The surface this nanobody covers on a Myxococcota cytochrome c is mostly helical. A methionine, an alanine and two phenylalanines lie among acidic and polar side chains, with loops completing the patch.

Target sequence: MKIWSVLVAFALAGCTGASSTGITEKPCPTDSTLTYASFGQSFIQDNCLECHAHERPILSTQAQVKANASSILEEAVYTDAMPEKGSMSLAEREMLGEWLSCGAP

Starting nanobody: EVQLVESGGGLVQAGGSLRLSCAASGRTESIAFMGWFRQAPGKERTFVARIFWDSGKTYYADSVKGRFTISRDNAKNTVYLQMNSLKPEDTAIYYCAAELRRARYNFQLYWGQGTQVTVSS

The nanobody's CDR2 loop lies against target S38 through N47 and the region around E92. CDR3 reaches E94, E98 and the loop from K26 to T33, and all three CDRs meet at target M95. Numbering is sequential along each chain, with no antibody scheme applied.

Every structure and binding outcome here comes from prediction, and none has been measured. Each design makes substitutions in the parent, the best nanobody so far, and they carry forward only if it becomes the new parent.

Is predicted binding worse or better with N106S/L109E, which replaces side chains resting on target P29 and T33, respectively? Far worse. The nanobody can no longer be placed reliably on the target. The old contacts do not explain so large a drop, and neither substitution can be blamed alone.

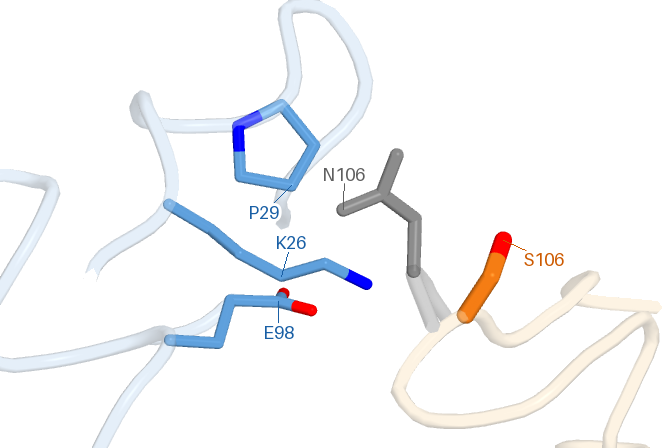
N106S beside target K26, P29 and E98, with the old side chain gray, the new one orange and target residues blue. The close-ups each come from a single predicted structure, whose polar contacts are dashed; the text goes by what most predictions agree on, which may be fewer bonds.

What does K57R/E99G/Y105F do to the modelled strength of the complex? In the parent, K57 bonds with target N47, E92 and the S87 backbone, E99 lies on target M95 near E98, and Y105 leans on target K26. The change strengthens it, giving a new parent.

R57 keeps the lysine's contacts, G99 makes no lasting ones, and F105 spreads across target I23, E25, K26, V77, E94, G97 and E98. Removing a negative charge near E98 may help, as may burying a less polar ring, but the effects cannot be separated.

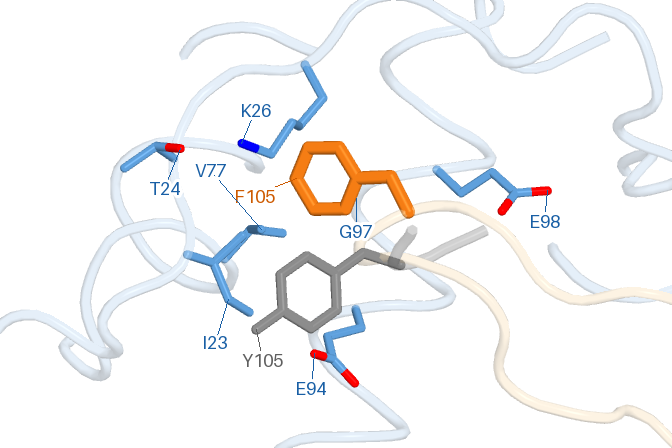
Y105F among target I23, K26, V77, E94 and E98, with the old binder laid onto the new pose.

True or false: F52Q/R101K is predicted to favor binding. The parent's F52 covers target A91, E92 and M95, while R101 forms a salt bridge with target E94. False; it strongly disfavors binding, and no dependable pose emerges. Lysine keeps the positive charge, so losing the ring from a partly hydrophobic patch is the likelier cause.

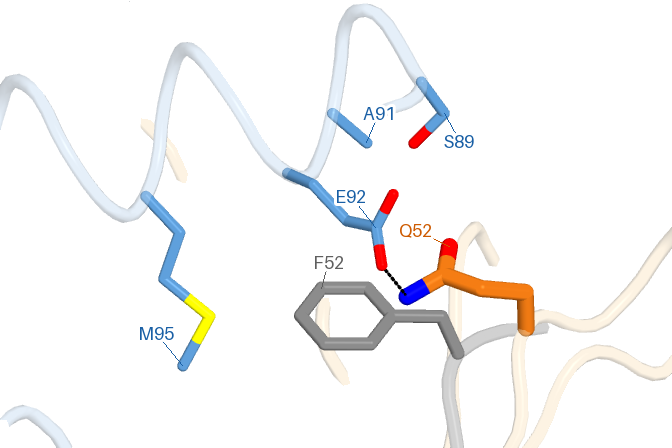
F52Q near target S89, A91, E92 and M95.

Is computed binding worse or better with R101N alone, which removes that salt bridge to target E94? Neither; it is about the same. The shorter, neutral asparagine only grazes E94, suggesting that the bridge is dispensable in this parent.

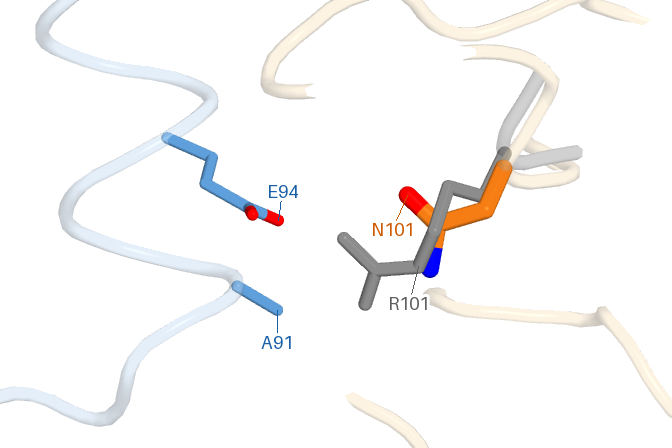
R101N beside target A91 and E94.

How does D54L/N106R affect the predicted complex, given that D54 brushes target S89 and N106 rests on target P29? It weakens it greatly, leaving no convincing pose. Leucine may suit the polar edge poorly, or arginine may be too bulky beside the proline.

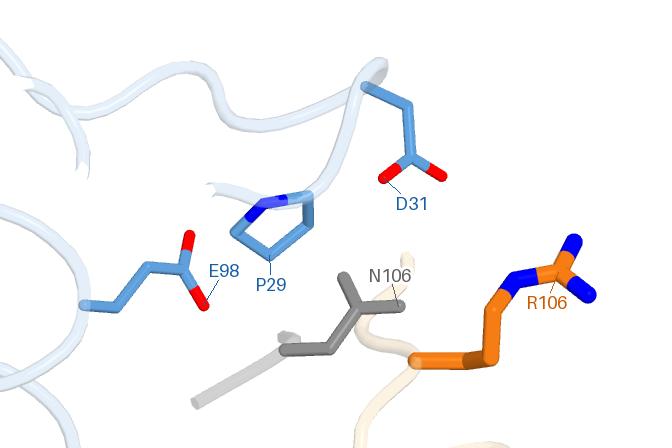
N106R near target P29, D31 and E98, with the variant laid onto the earlier design's pose.

True or false: F105W/F107K would improve modelled binding. F105 occupies the patch around target I23 and V77, while F107 lies on target E94 and M95 and hydrogen-bonds to E98 through its own backbone. False; the design is far worse, with no reliable placement. Putting a charge where a ring covered methionine is a plausible cost, though it is not tested alone.

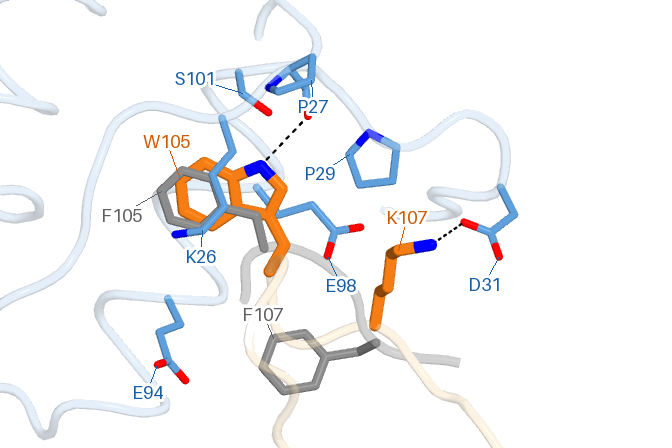
F105W/F107K with target K26, P29, E94, E98 and S101.

Is expected binding worse or better with R104S, which removes an arginine hydrogen-bonded to the backbone of target G22? Better, and this becomes the parent. Serine makes only glancing contact with target K26 and E94, so new contacts do not explain the gain. Perhaps the loop settles more easily without the long side chain.

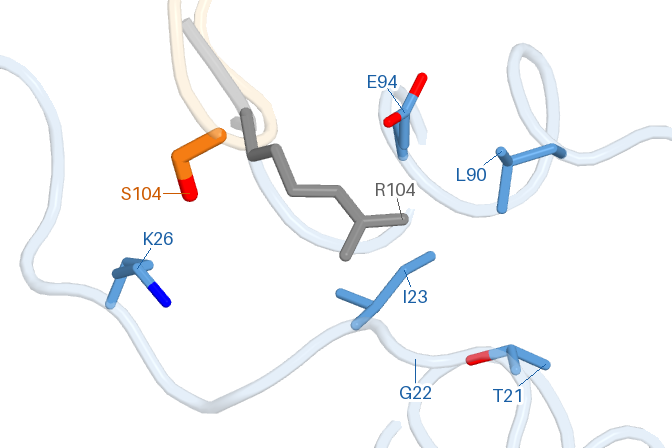
R104S near target G22, I23, K26 and E94.

What does S55I/F105W do to predicted affinity? S55 skims target S89 and E92, and F105 now sits against target I23, K26, E94, G97 and E98. Nothing notable happens. I55 rests on S89, and W105 extends to target E25, V77, Y78 and S101. Meanwhile R57 loses its bond to target N47, and Y59 its packing against target E92. Covering more surface brings no net benefit here.

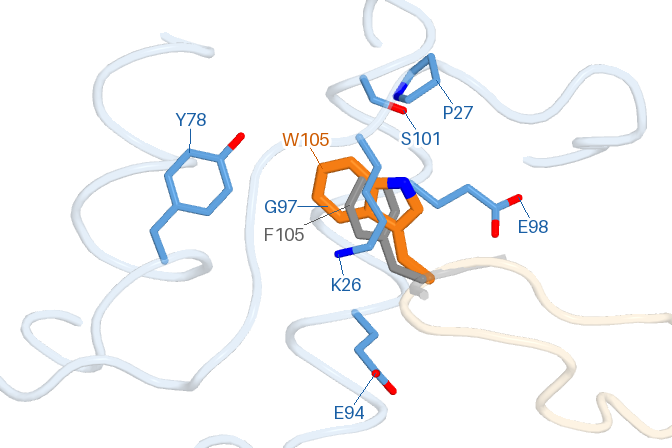
F105W among target K26, Y78, E94, E98 and S101.

True or false: F105G/L109E is predicted to favor binding. It removes the ring from that same patch and replaces a leucine that now hardly reaches target T33. True, and both substitutions carry forward.

E109 hydrogen-bonds to T33, whose hydroxyl suits a carboxylate partner, while G105 just brushes target K26 and E94. The gain could come from the new bond or a more flexible loop. Either way, the ring's broad contacts are not essential.

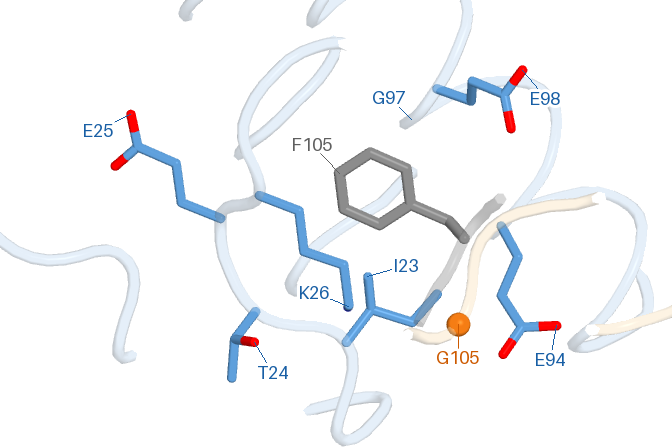
F105G beside target I23, K26, E94, G97 and E98.

Is modelled binding worse or better with R57K/G99D/G105L? R57 holds target N47, E92 and the S87 backbone, while the two glycines touch little or nothing. It is worse.

K57 loses the S87 bond, D99 finds no steady partner, and L105 settles on target I23, K26, E94 and G97. Elsewhere, nanobody F37 leaves target S38, and F107 loses its backbone bond to target E98. Filling in the glycines may distort CDR3, and D99 returns negative charge to an acidic neighborhood.

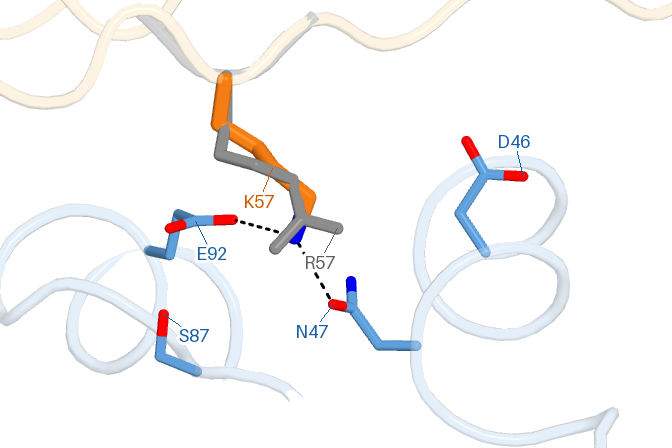
R57K with target D46, N47, S87 and E92.

What does Y59Q do to the computed strength of the complex? The tyrosine lies across target S42, F43, D46 and E92 and hydrogen-bonds to N47 and E92. The substitution weakens it greatly.

Q59 touches and hydrogen-bonds to D46 alone, and nearby contacts rearrange, with nanobody F52 leaving target A91. Glutamine can form hydrogen bonds, but apparently cannot replace a rigid ring that spans both helical stretches and positions a hydroxyl between them.

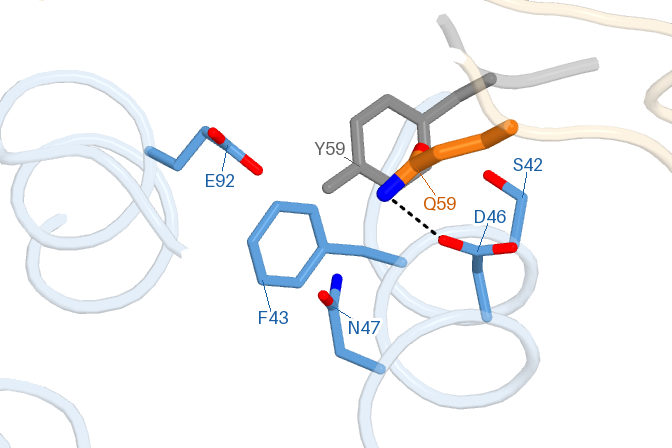
Y59Q among target S42, F43, D46, N47 and E92.

True or false: Y59T/F107I, replacing that tyrosine and the ring over target E94 and M95, would improve predicted binding. False; it worsens it. The pose shifts, and T59 reaches only target D46. I107 contacts target L34 and M95 and keeps the backbone bond to E98. The lost tyrosine contacts are again the likely cost.

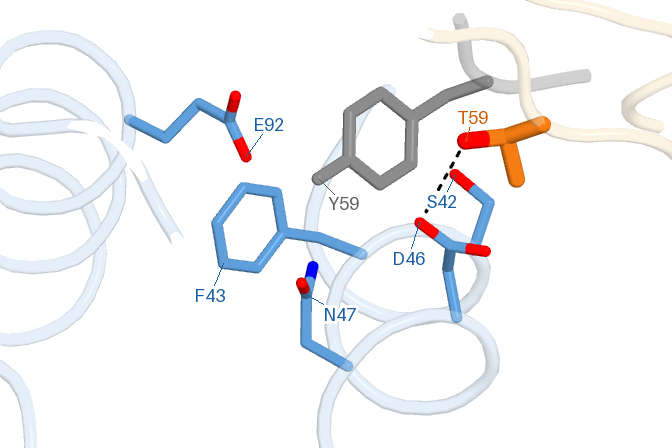
Y59T among target S42, F43, D46, N47 and E92.

Is computed binding worse or better with F52W/Y59S, which enlarges the ring on target A91, E92 and M95 while shrinking the same tyrosine? Worse. In a shifted pose, W52 reaches target F39 and F43 and hydrogen-bonds to E92, but gives up A91. S59 holds only target D46. The larger ring seems unable to make up fully for the missing tyrosine.

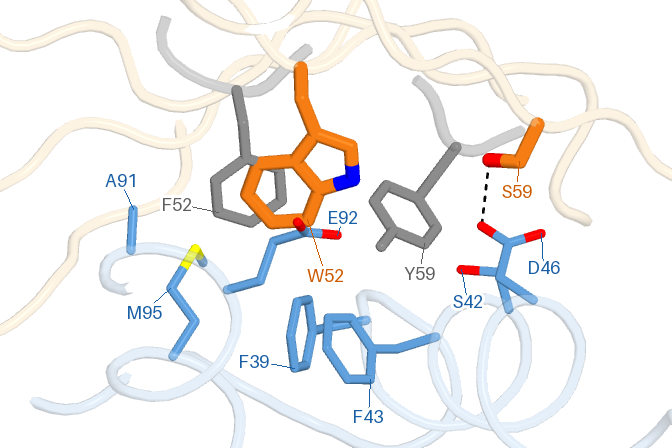
F52W/Y59S with target F39, F43, D46, E92 and M95.

What does R57K alone do to the modelled complex, where arginine engages target N47, E92 and the S87 backbone? Nothing notable. Lysine drops the S87 bond but keeps the N47 bond and E92 salt bridge, so either cation appears adequate. This points to G99D, G105L or both as the problem in R57K/G99D/G105L.

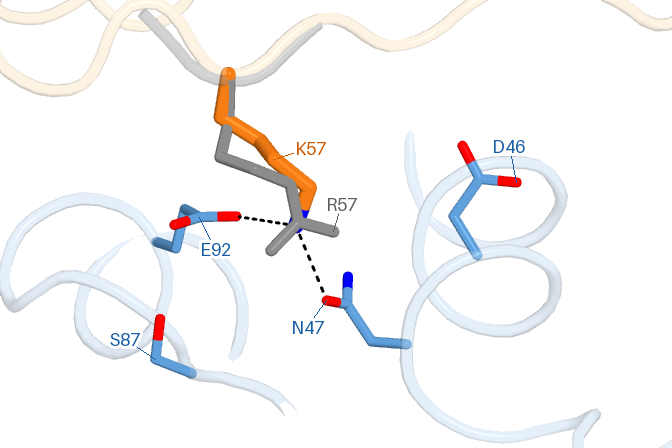
R57K beside target D46, N47, S87 and E92.

True or false: F33V/N106S, which trims side chains resting on target M95 and P29, respectively, is expected to favor binding. True, and it becomes the parent.

V33 still contacts M95, while S106 only grazes target P29 and E98. Nanobody D54 gains hydrogen bonds to target S89 and the A91 backbone, and the backbone of S104 bonds to target K26, although F37 and R50 lose some packing. Smaller side chains may let the loops seat differently. N106S also appeared in the first, far worse design, so context evidently matters.

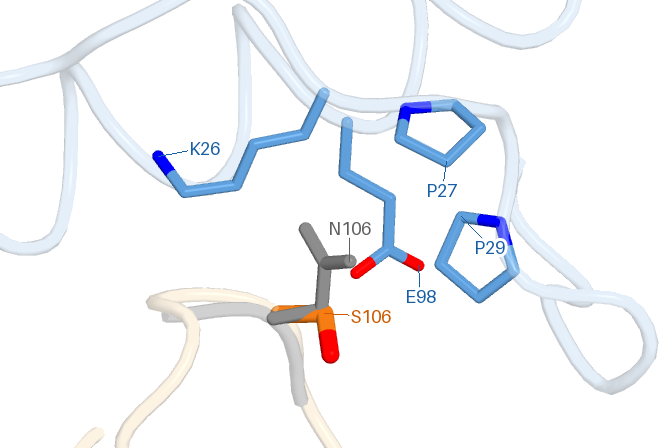
N106S near target K26, P27, P29 and E98.

Is predicted binding worse or better with F52N/S104W/S106K? F52 covers target A91, E92 and M95, S104 has its backbone bond to target K26, and S106 skims target P29 and E98. It is far worse, with no trustworthy pose. As with F52Q, a polar amide replaces the ring, though added bulk in CDR3 could also contribute.

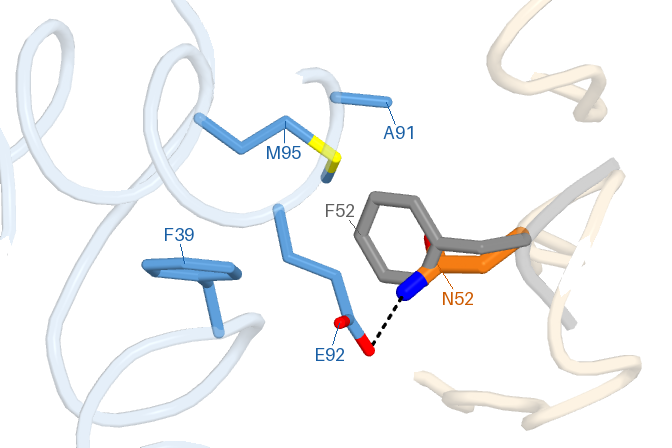
F52N beside target F39, A91, E92 and M95.

What does D54P/R101L do to modelled affinity, when D54 bonds to target S89 and A91, and R101 pairs with target E94? It weakens it. P54 has no lasting contact, and L101 touches E94 without a salt bridge. Since R101N was tolerated in an earlier parent, the aspartate's lost bonds or proline's constraint on the backbone seem the likelier causes.

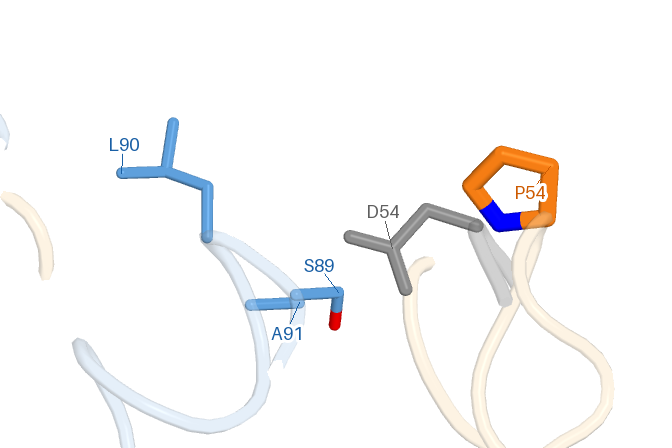
D54P near target S89, L90 and A91.

True or false: G105L/S106N would favor computed binding. G105 lightly touches target K26 and E94, as S106 does target P29 and E98. False; it disfavors it. L105 leans on K26, and N106 rests on P29 and bonds to target D31. However, S104 loses its backbone bond to K26 and F107 leaves target A91, suggesting that larger residues here displace their neighbors.

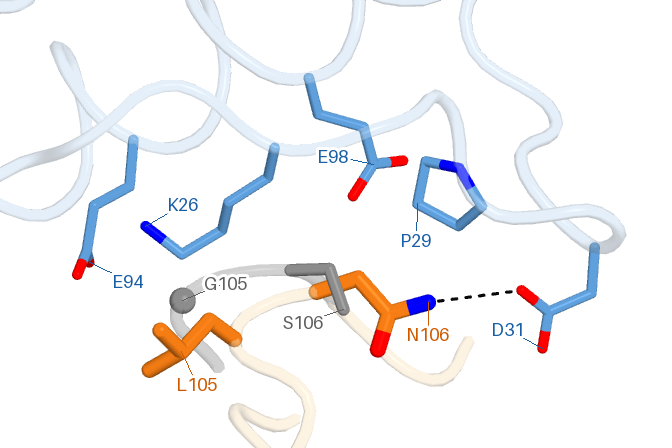
G105L/S106N with target K26, P29, D31, E94 and E98.

Is predicted binding worse or better with S104N, at the serine whose backbone bonds to target K26? Neither; it is essentially unchanged. Asparagine keeps the bond and adds some packing against K26, as fits an interaction made through the main chain.

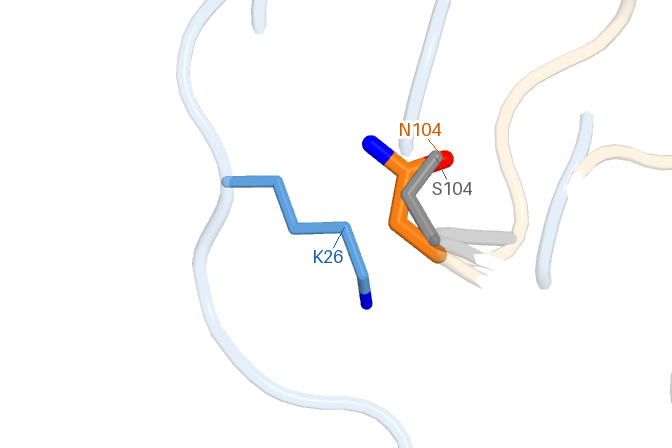
S104N beside target K26.

The best design overall is the parent produced by F33V/N106S. It carries F33V/K57R/E99G/R104S/Y105G/N106S/L109E relative to the start, and it is predicted to bind far better, with a confidently modelled interface.

Final nanobody: EVQLVESGGGLVQAGGSLRLSCAASGRTESIAVMGWFRQAPGKERTFVARIFWDSGRTYYADSVKGRFTISRDNAKNTVYLQMNSLKPEDTAIYYCAAGLRRASGSFQEYWGQGTQVTVSS

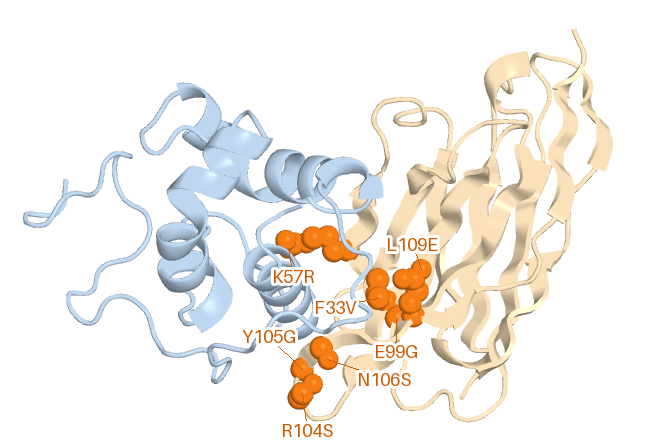
The whole final complex, with the target pale blue, the nanobody pale orange and side chains that differ from the start as orange spheres.

Against this target, the predictions favor an aromatic core. The clearest case is nanobody Y59, which links target N47 and E92. F52 and F107 cover the area around target A91 and M95, although their replacements were only tested alongside other substitutions. Valine is enough at nanobody position 33.

Around that core, the favored design has a cation at 57 for target E92, aspartate at 54 for target S89 and A91, and glutamate at 109 for target T33. Its salt bridges from K65 and R102 to target D46 and D31 go untested, while the one from R101 looks optional.

In CDR3, the predictions lean toward small residues: glycine at 99 and 105, serine or asparagine at 104, and serine at 106. They argue against polar replacements for the core rings, more tentatively against an acid at 99, and against adding bulk at 104 to 106 simply to touch more of the target.